# A Nanobody Interface with Ribonuclease VapC

The target was VapC, a bacterial ribonuclease that serves as the toxin in a toxin–antitoxin pair. The binding site was a helical surface with an adjoining loop.

Target sequence: MTGFLLDTNILSELTRAEPDSGVLAFLDDESDDVWLPSVAVYEAEYGLRLLPVGRRRDLLVASYASILATYSQRVLPFDRAAAEWAANLRAHARRVGRHVDLGDVLIAGTARANDLAVATRNVKDFEPLDVDVLNPWDSS

Starting nanobody (VHH): EVQLVESGGGLVQPGRSLTLSCAASGFTFKYSASGWYRQAPGKQRELVAAITSYGTNLADSVKGRFTISRDNAKNSIYLQMNSLRPEDTALYYCAALAGRGGDLYWGQGTQVTVSS

The two are predicted to dock like this:
């Protein structure tokens, strides 16, 4: 496994005024090996549409658009293979008594279908999903 | 104590060029989303150009005529305005997301007037 699928919280971090230095270093070090799940694009676009209309939202929309342009050729779909993986991972989590969020399941399925690790701040949310996980915020 | 100070406005003839500058203190432009807004008389303030670490974004009305850039060493952003038109006449504001809350901060504005 040689690449990373980015959870939505990494995209959110990049729009912050002072992004975490560990996240920035991770993205610099892995620049050729990072991918976005289509679910993360959905979550980010939805979040922007919930913001109050105004000048701050306009700037955040423009900022996000520039981030997406950077990764435009690296967005992975939630396809049939990802769906089959997601179903398998979710069924297993249920059998061992663990609740999992649907969004995390879709991301994990996409990661397994593409032999990728998940980069996320929320390592515990992926713990029951049998996918490799890295937290770039923990780069001390 | 985030501060943004614009300069470079003035009176120019149609078709000419002008460069606006914005120097920042209390935060760094390198990582933050920032840009230029303008407000023409009787109009709402509108985003004209945005810049981040990952690229730039220009309003449709200025694409092909304006460019935005950043000089990290001077902690400054610039708006290069070419082929100016009378409808570009406005008060131009530098703005940025800064601080722990990611609030939008503004400069005082610099006037650009395009007239014969």
């Amino acid at each position: 496994m040689t690449g990373f699928l980015l959870d939505t919280n990494i995209l959110s971090e990049l729009t912050r005024a002072e992004p975490d230095s560990g996240v920035l270093a991770f993205l610099d070090d892995e620049s050729d090996d990072v991918w976005l799940p289509s679910v993360a694009v959905y979550e980010a676009e939805y979040g922007l549409r919930l913001l109050p209309v105004g000048r701050r939202r306009d700037l955040l929309v423009a900022s996000y658009a520039s981030i997406l342009a950077t990764y435009s050729q690296r967005v992975l779909p939630f396809d049939r293979a990802a769906a089959e993986w997601a179903a398998n991972l979710r069924a297993h989590a249920r059998r061992v008594g663990r609740h999992v969020d649907l969004g995390d399941v879709l991301i994990a399925g996409t990661a397994r279908a593409n032999d990728l690790a998940v980069a996320t701040r929320n390592v515990k949310d992926f713990e029951p999903l049998d996918v490799d996980v890295l937290n770039p915020w923990d780069s001390s | 104590e985030v501060q943004l100070v614009e300069s470079g406005g003035g009176l120019v003839q149609p078709g000419r060029s002008l460069t606006l500058s914005c120097a920042a203190s209390g935060f760094t432009f390198k990582y933050s989303a920032s840009g230029w807004y303008r407000q023409a008389p009787g109009k709402q303030r509108e985003l004209v150009a945005a810049i981040t670490s990952y690229g730039t974004n220009l309003a449709d009305s200025v694409k092909g005529r304006f460019t935005i850039s950043r000089d990290n060493a001077k902690n400054s952003i610039y708006l290069q305005m070419n082929s100016l038109r009378p409808e570009d006449t406005a008060l131009y504001y530098c703005a940025a997301l800064a601080g722990r809350g990611g609030d939008l901060y503004w400069g005082q504005g610099t006037q650009v007037t395009v007239s014969s």

All structures and effects on binding came from computational prediction, not laboratory measurement. Numbering runs sequentially along each chain, without an antibody scheme.

Initially, the binder's CDR1 loop lay against target Pro19, Leu24 and Leu59, while CDR2 met Leu14 and the helix from Ala62 to Thr70. CDR3 and several framework residues gathered around the target stretch from Arg55 to Leu60. Each candidate was made from, and compared with, the best binder so far, called the parent sequence.

## The CDR loops and their margins

The first candidate, A50I+G102A, changed an alanine that grazed target Leu59 and Ala62 and a glycine whose backbone hydrogen-bonded to target Arg56. Predicted affinity showed a large decline from the parent sequence. No reliable complex emerged, so contacts could not explain the result, although the branched isoleucine may have crowded the helix.

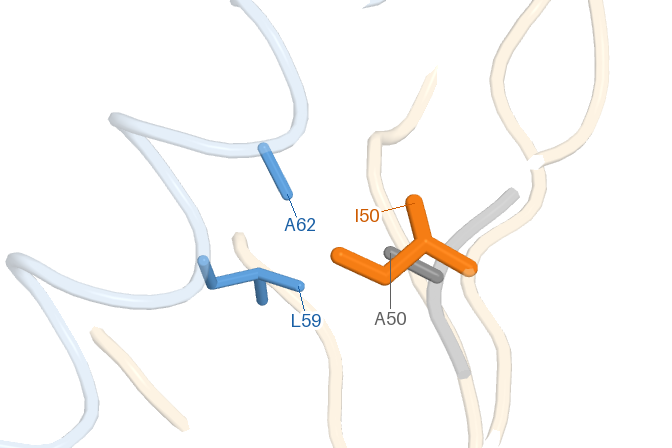
A50I beside target Leu59 and Ala62, with the old side chain gray, the new one orange and target residues blue. These views use one predicted model apiece and draw its polar contacts as dashes; the text counts only contacts that most of the models share.

In Y31I+S32V+G55S, the original tyrosine rested against target Pro19 and Leu24, while the serine and glycine brushed Ala17 and Ser66, respectively. For this candidate, computed affinity declined steeply. Its placement was uncertain; adjacent β-branched residues might have distorted CDR1, or CDR2 might have needed its flexible glycine.

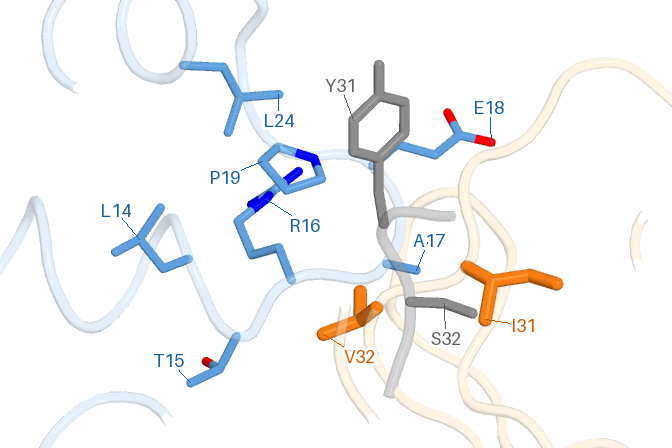
Y31I+S32V laid onto the earlier design's pose, near target Ala17, Pro19 and Leu24.

Y31R+G101M replaced the same tyrosine and a glycine that skimmed target Arg56. The predicted outcome for binding was a decline. Binder Arg31 made only glancing contact with target Arg16, Ala17, Pro19 and Leu24, and Met101 remained peripheral. Lost packing, perhaps with repulsion from target Arg16, was a plausible cause.

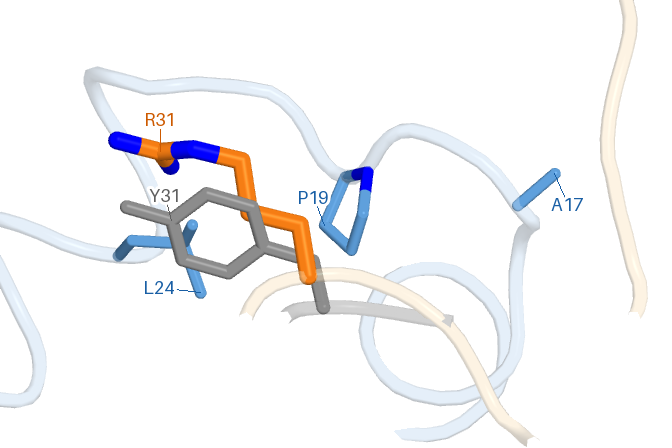
Y31R beside target Ala17, Pro19 and Leu24.

A33W+A98Y+G101Y put aromatic rings at binder Ala33, which sat against target Leu59, and at Ala98 and Gly101, which lightly met target Ala17 and Arg56. Modelled affinity fell far below that of the parent sequence. There was no dependable pose, possibly because the added bulk kept the surfaces apart.

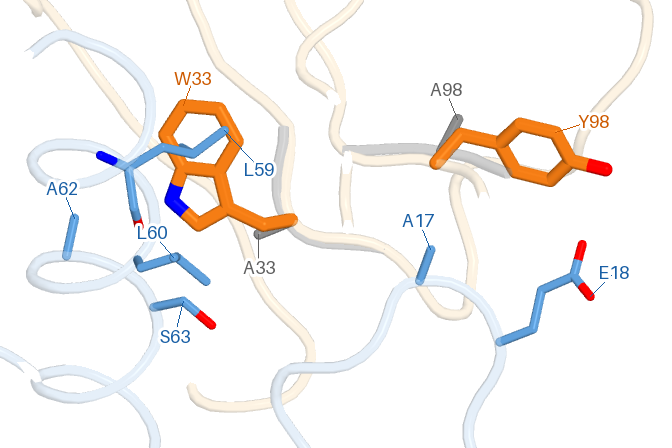
A33W+A98Y laid onto the earlier design's pose, near target Ala17, Glu18 and Leu59.

## CDR2 and the helical face

T52N+Y54I altered CDR2. Binder Thr52 had contacted target Ser63 and hydrogen-bonded to Ser66; binder Tyr54 had lain against target Leu14 and Ile67, with a backbone hydrogen bond to Thr70. For this candidate, predicted affinity improved, and it became the parent sequence.

The new Asn52 hydrogen-bonded to target Ser66 and to both the side chain and backbone of Ser63. The new Ile54 lost the backbone bond but fitted against target Leu14, Ile67 and Thr70. An amide, which can donate and accept hydrogen bonds, seemed suited to the serines, as did an aliphatic group to the nonpolar patch, but neither edit was tested alone.

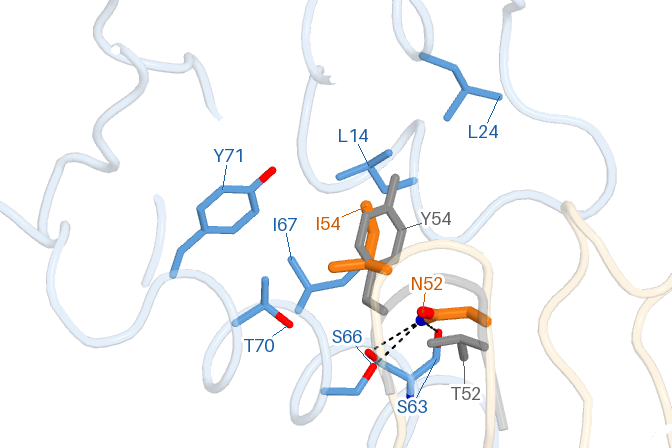
T52N+Y54I among target Leu14, Ser63, Ser66, Ile67 and Thr70.

N52H+I54T exchanged both that serine-binding amide and its nonpolar neighbor. The computed outcome was a decline in binding. Binder His52 contacted target Leu14, Ser63 and Ile67, hydrogen-bonding to the Leu14 backbone instead of the serines. Binder Thr54 bonded to target Ser66 and Thr70 and retained Ile67, but left Leu14. The new bonds apparently did not repay the lost interactions.

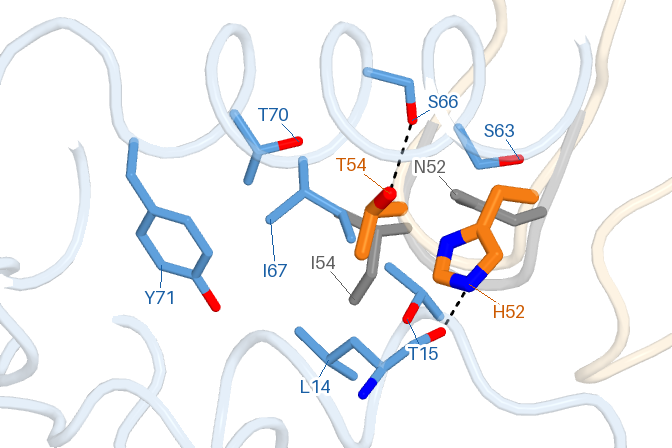
N52H+I54T with target Leu14, Ser63, Ser66, Ile67 and Thr70.

I54E+G55L+L97A changed the isoleucine on the nonpolar patch, a glycine bordering target Ser66 and Thr70, and a leucine seated against target Ala17, Arg56, Leu59 and Leu60. Expected affinity dropped sharply from the parent sequence. No trustworthy structure resulted. Burying a charge, restricting the loop and removing hydrophobic surface could each have contributed.

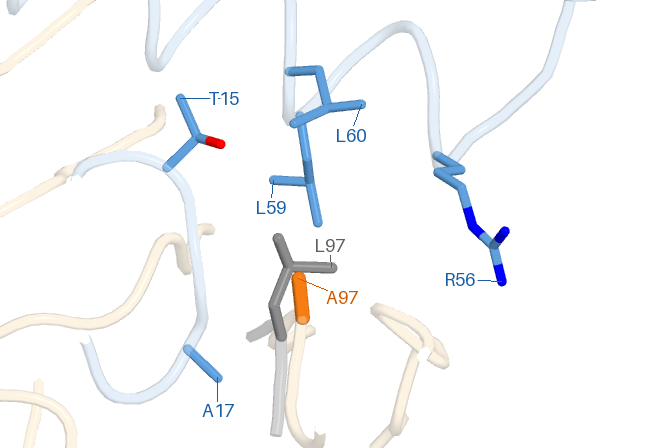
L97A near target Ala17, Arg56, Leu59 and Leu60.

N52Q+I54Y lengthened the amide facing the target serines and restored tyrosine where isoleucine met target Leu14, Ile67 and Thr70. For this pair, modelled affinity declined. Binder Gln52 touched target Ser63 and Ile67 but hydrogen-bonded only to Ser66. The tyrosine reached target Leu14, Leu24 and Leu27, its backbone bonding to Thr70, and binder Ser32 gained contact with target Ala17. Glutamine's extra methylene may have spoiled the bonding geometry at Ser63.

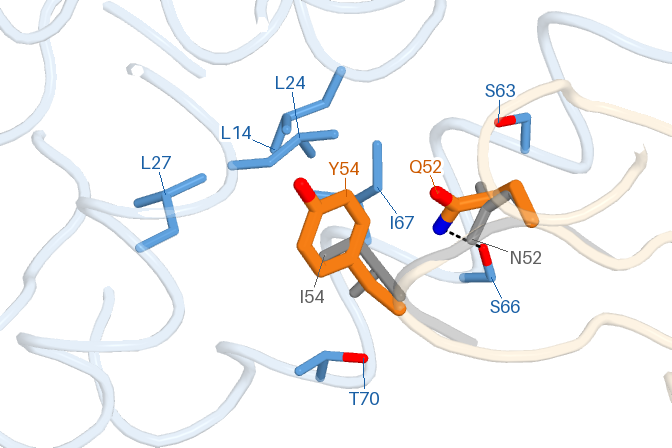
N52Q+I54Y beside target Leu14, Leu24, Leu27, Ser63 and Ser66.

N52Y+I54V placed a ring at the serine-facing position and shortened the side chain on the nonpolar patch. The predicted outcome was a large loss of binding. The complex could not be modelled with confidence; tyrosine may have been too large, and valine may have covered less of the patch.

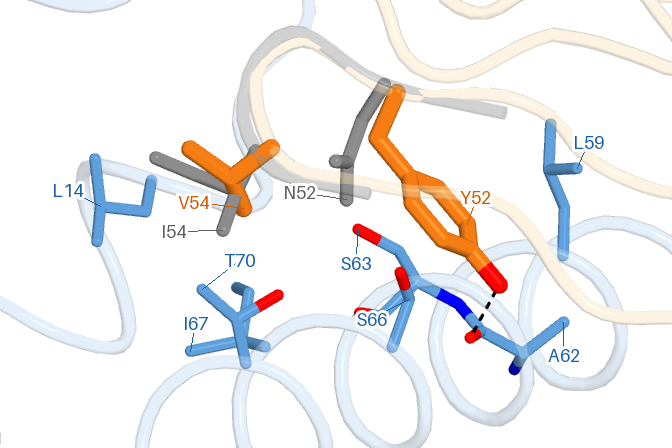
N52Y+I54V near target Leu14, Ser63, Ser66 and Ile67.

## CDR1, CDR3 and the neighboring surface

G55V+L104F replaced the glycine at the edge of target Ser66 and Thr70 and a leucine lying along target Arg55 and Arg56. Computed affinity showed a steep decline from the parent sequence, with no convincing pose. Every replacement of binder Gly55 had accompanied such a decline, suggesting a backbone requirement, although phenylalanine might also have fitted poorly.

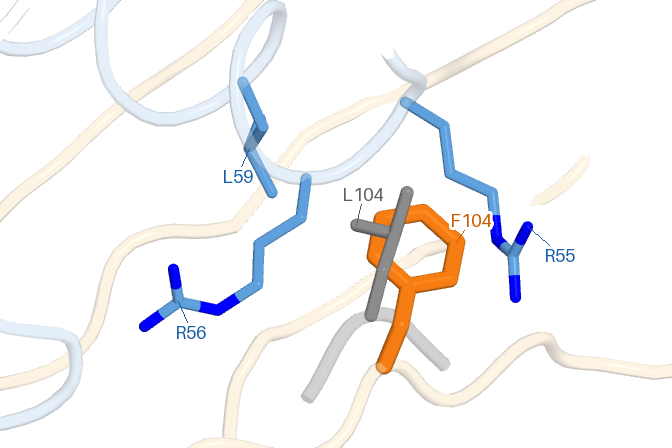
L104F beside target Arg55, Arg56 and Leu59.

Y31N+N52S+G102D changed the tyrosine now resting on target Leu24, the asparagine bonded to the target serines, and the glycine bonded to target Arg56. For this candidate, predicted affinity held about steady, and the parent sequence was retained.

Binder Asn31 contacted target Pro19 and Leu24. The new Asp102 kept the backbone bond, formed a salt bridge with target Arg16 and hydrogen-bonded to the Ala17 backbone. The backbones of binder Ile54 and Arg100 gained bonds to target Thr70 and Arg16, respectively. However, binder Ser52 bonded only to target Ser66, Ile54 lost target Leu14, and Leu97 lost target Arg56. Gains and losses may have cancelled.

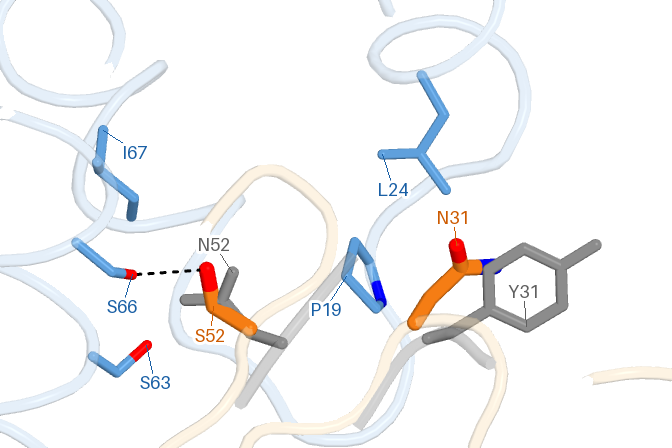
Y31N+N52S with target Pro19, Leu24, Ser63 and Ser66.

Y31N+A33P replaced the tyrosine on target Leu24 and the alanine on target Leu59. The modelled outcome was an improvement in binding, and both edits were carried forward. Binder Asn31 met target Pro19 and Leu24, while Pro33 kept target Leu59 and added Thr15 and Arg16. Binder Arg45 lost its packing against target Arg55. Proline's compact ring may have filled space and stiffened CDR1, though its contribution was not isolated.

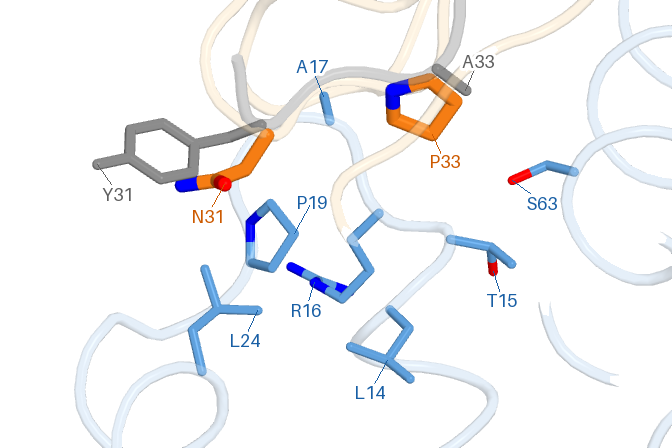
Y31N+A33P beside target Thr15, Arg16, Pro19 and Leu24.

## CDR3 and CDR2 across the site

S53G+L97F changed a serine in faint contact with target Leu14 and Leu24 and the leucine against target Ala17, Arg56, Leu59 and Leu60. Predicted affinity showed no clear departure from the parent sequence, which was kept. The glycine made no stable contact, while phenylalanine retained the leucine's partners, suggesting room for either large hydrophobic residue. Binder Arg45 regained packing with target Arg55, but binder Leu104 lost target Arg56.

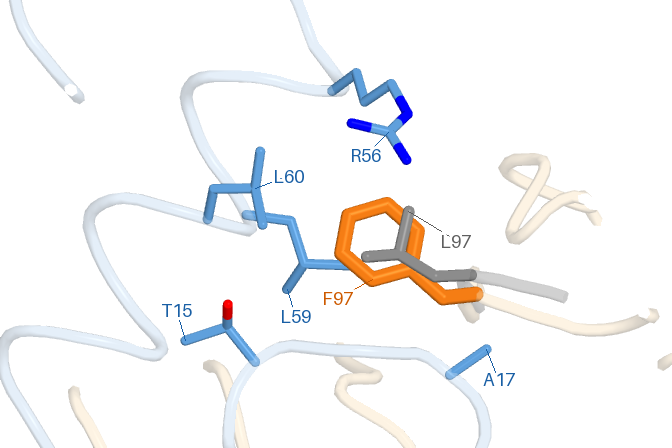
L97F among target Ala17, Arg56, Leu59 and Leu60.

P33M+N52R+L97V replaced the proline against target Thr15, Arg16 and Leu59, the serine-binding asparagine, and that same leucine. For this candidate, expected affinity declined greatly. No credible complex was obtained. Long side chains at binder positions 33 and 52 may have caused crowding, while valine may have left a gap.

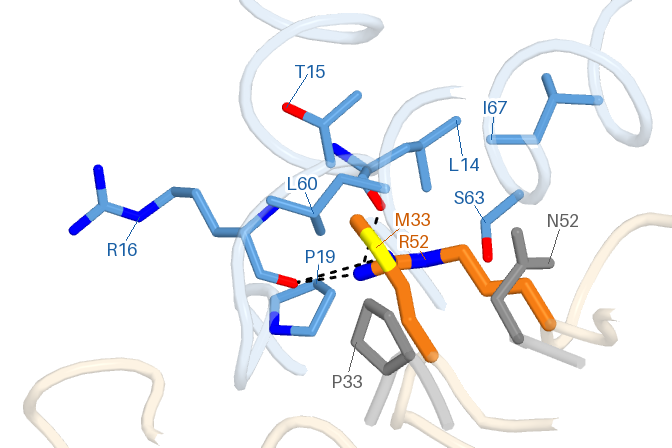
P33M+N52R near target Thr15, Arg16, Ser63 and Ile67.

N52H+G99I altered the asparagine bonded to target Ser63 and Ser66 and a glycine just reaching target Ala17. The computed outcome was weaker binding. Histidine touched target Ile67 and kept bonds to Ser66 and the Ser63 backbone, but not the Ser63 side chain. Binder Ile99, Ser32 and Arg45 gained packing with target Glu18, Ala17 and Arg55, respectively, and binder Leu97 traded target Leu59 for Arg16. The added contacts seemingly mattered less than those lost.

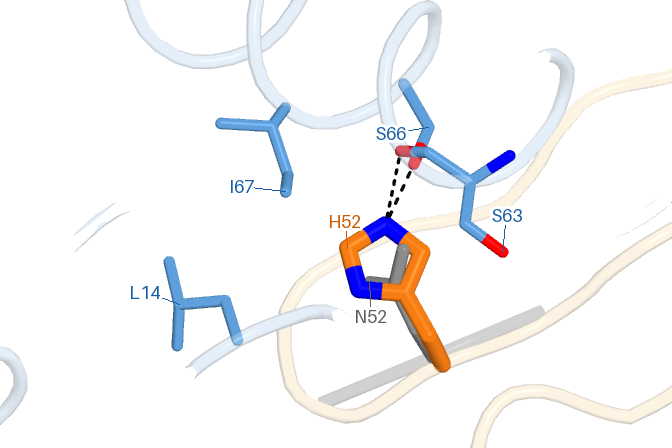
N52H with target Leu14, Ser63, Ser66 and Ile67.

T56I+L97P+L104K changed a threonine that brushed target Ser66 and the leucines covering target Ala17, Arg55, Arg56, Leu59 and Leu60. Modelled affinity fell far short of the parent sequence, and the binding orientation was unresolved. Proline could have distorted CDR3, and lysine could have been repelled by the target arginines.

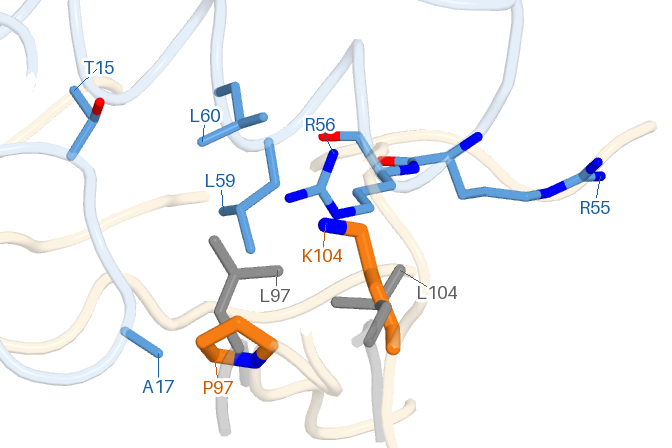
L97P+L104K laid onto the earlier design's pose, near target Arg55, Arg56, Leu59 and Leu60.

S53A+N57W+G102D replaced the serine bordering target Leu14 and Leu24, an asparagine against target Ala62, and the glycine bonded to target Arg56. For this candidate, predicted affinity improved, and the edits were kept.

Binder Ala53 only grazed target Leu24, and Trp57 lay against target Ala62. The aspartate again preserved the backbone bond while adding a salt bridge to target Arg16 and a hydrogen bond to the Ala17 backbone. Binder Ser32 gained target Ala17, and binder Leu97 lost target Arg56. Charge pairing plausibly helped, this time with binder Asn52 intact, but the other edits may have contributed too.

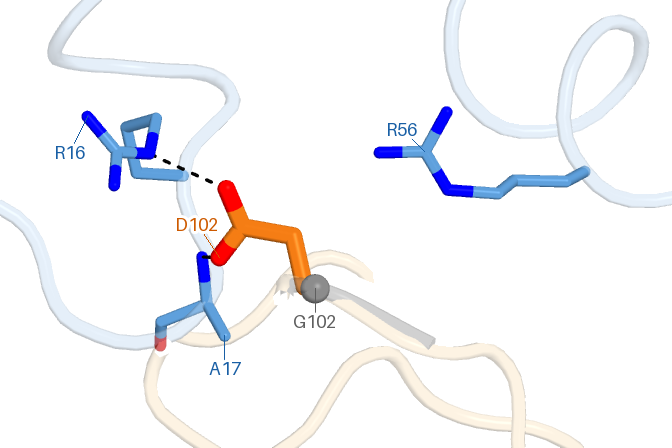
G102D beside target Arg16, Ala17 and Arg56.

## The assembled interface

The best design carried Y31N+A33P+T52N+S53A+Y54I+N57W+G102D. It was predicted to bind far better than the starting nanobody, and its interface was modelled with confidence.

Final sequence: EVQLVESGGGLVQPGRSLTLSCAASGFTFKNSPSGWYRQAPGKQRELVAAINAIGTWLADSVKGRFTISRDNAKNSIYLQMNSLRPEDTALYYCAALAGRGDDLYWGQGTQVTVSS

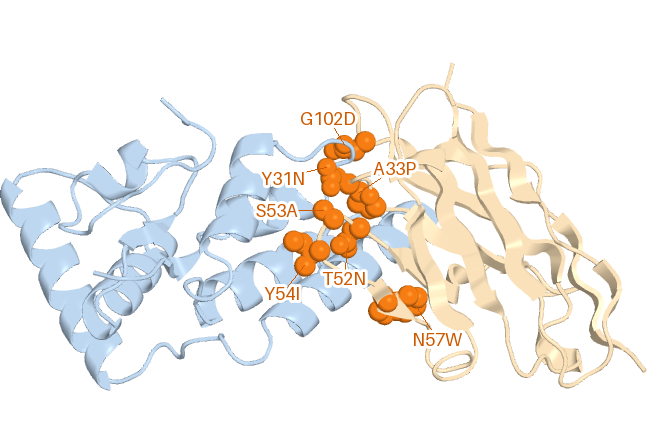
The whole final complex, with the target pale blue, the binder pale orange and side chains that differ from the start as orange spheres.

In CDR2, the predictions favored a short amide at binder position 52 for target Ser63 and Ser66, together with isoleucine at 54 for target Leu14, Ile67 and Thr70. Tryptophan was accommodated at 57, over target Ala62. Near the target loop, they favored asparagine at 31 with a compact proline at 33, and an acidic residue at 102 facing target Arg16.

They also favored keeping a large hydrophobic residue at binder position 97, against target Ala17 and Leu59, and leucine at 104, along target Arg55 and Arg56. The unedited framework completed the interface: binder Tyr37, Gln44, Arg45 and Trp106 engaged target Arg55, and binder Leu47 met target Leu59.

The predictions disfavored candidates with bulky residues at binder position 33, anything larger than asparagine at 52, threonine or glutamate at 54, a residue smaller than leucine at 97, or a replacement for Gly55 or Leu104. Because edits always came in combination, each preference remained an inference. Overall, the predictions favored a binder that kept its hydrophobic contacts and set short polar side chains opposite the target's serines and loop arginine.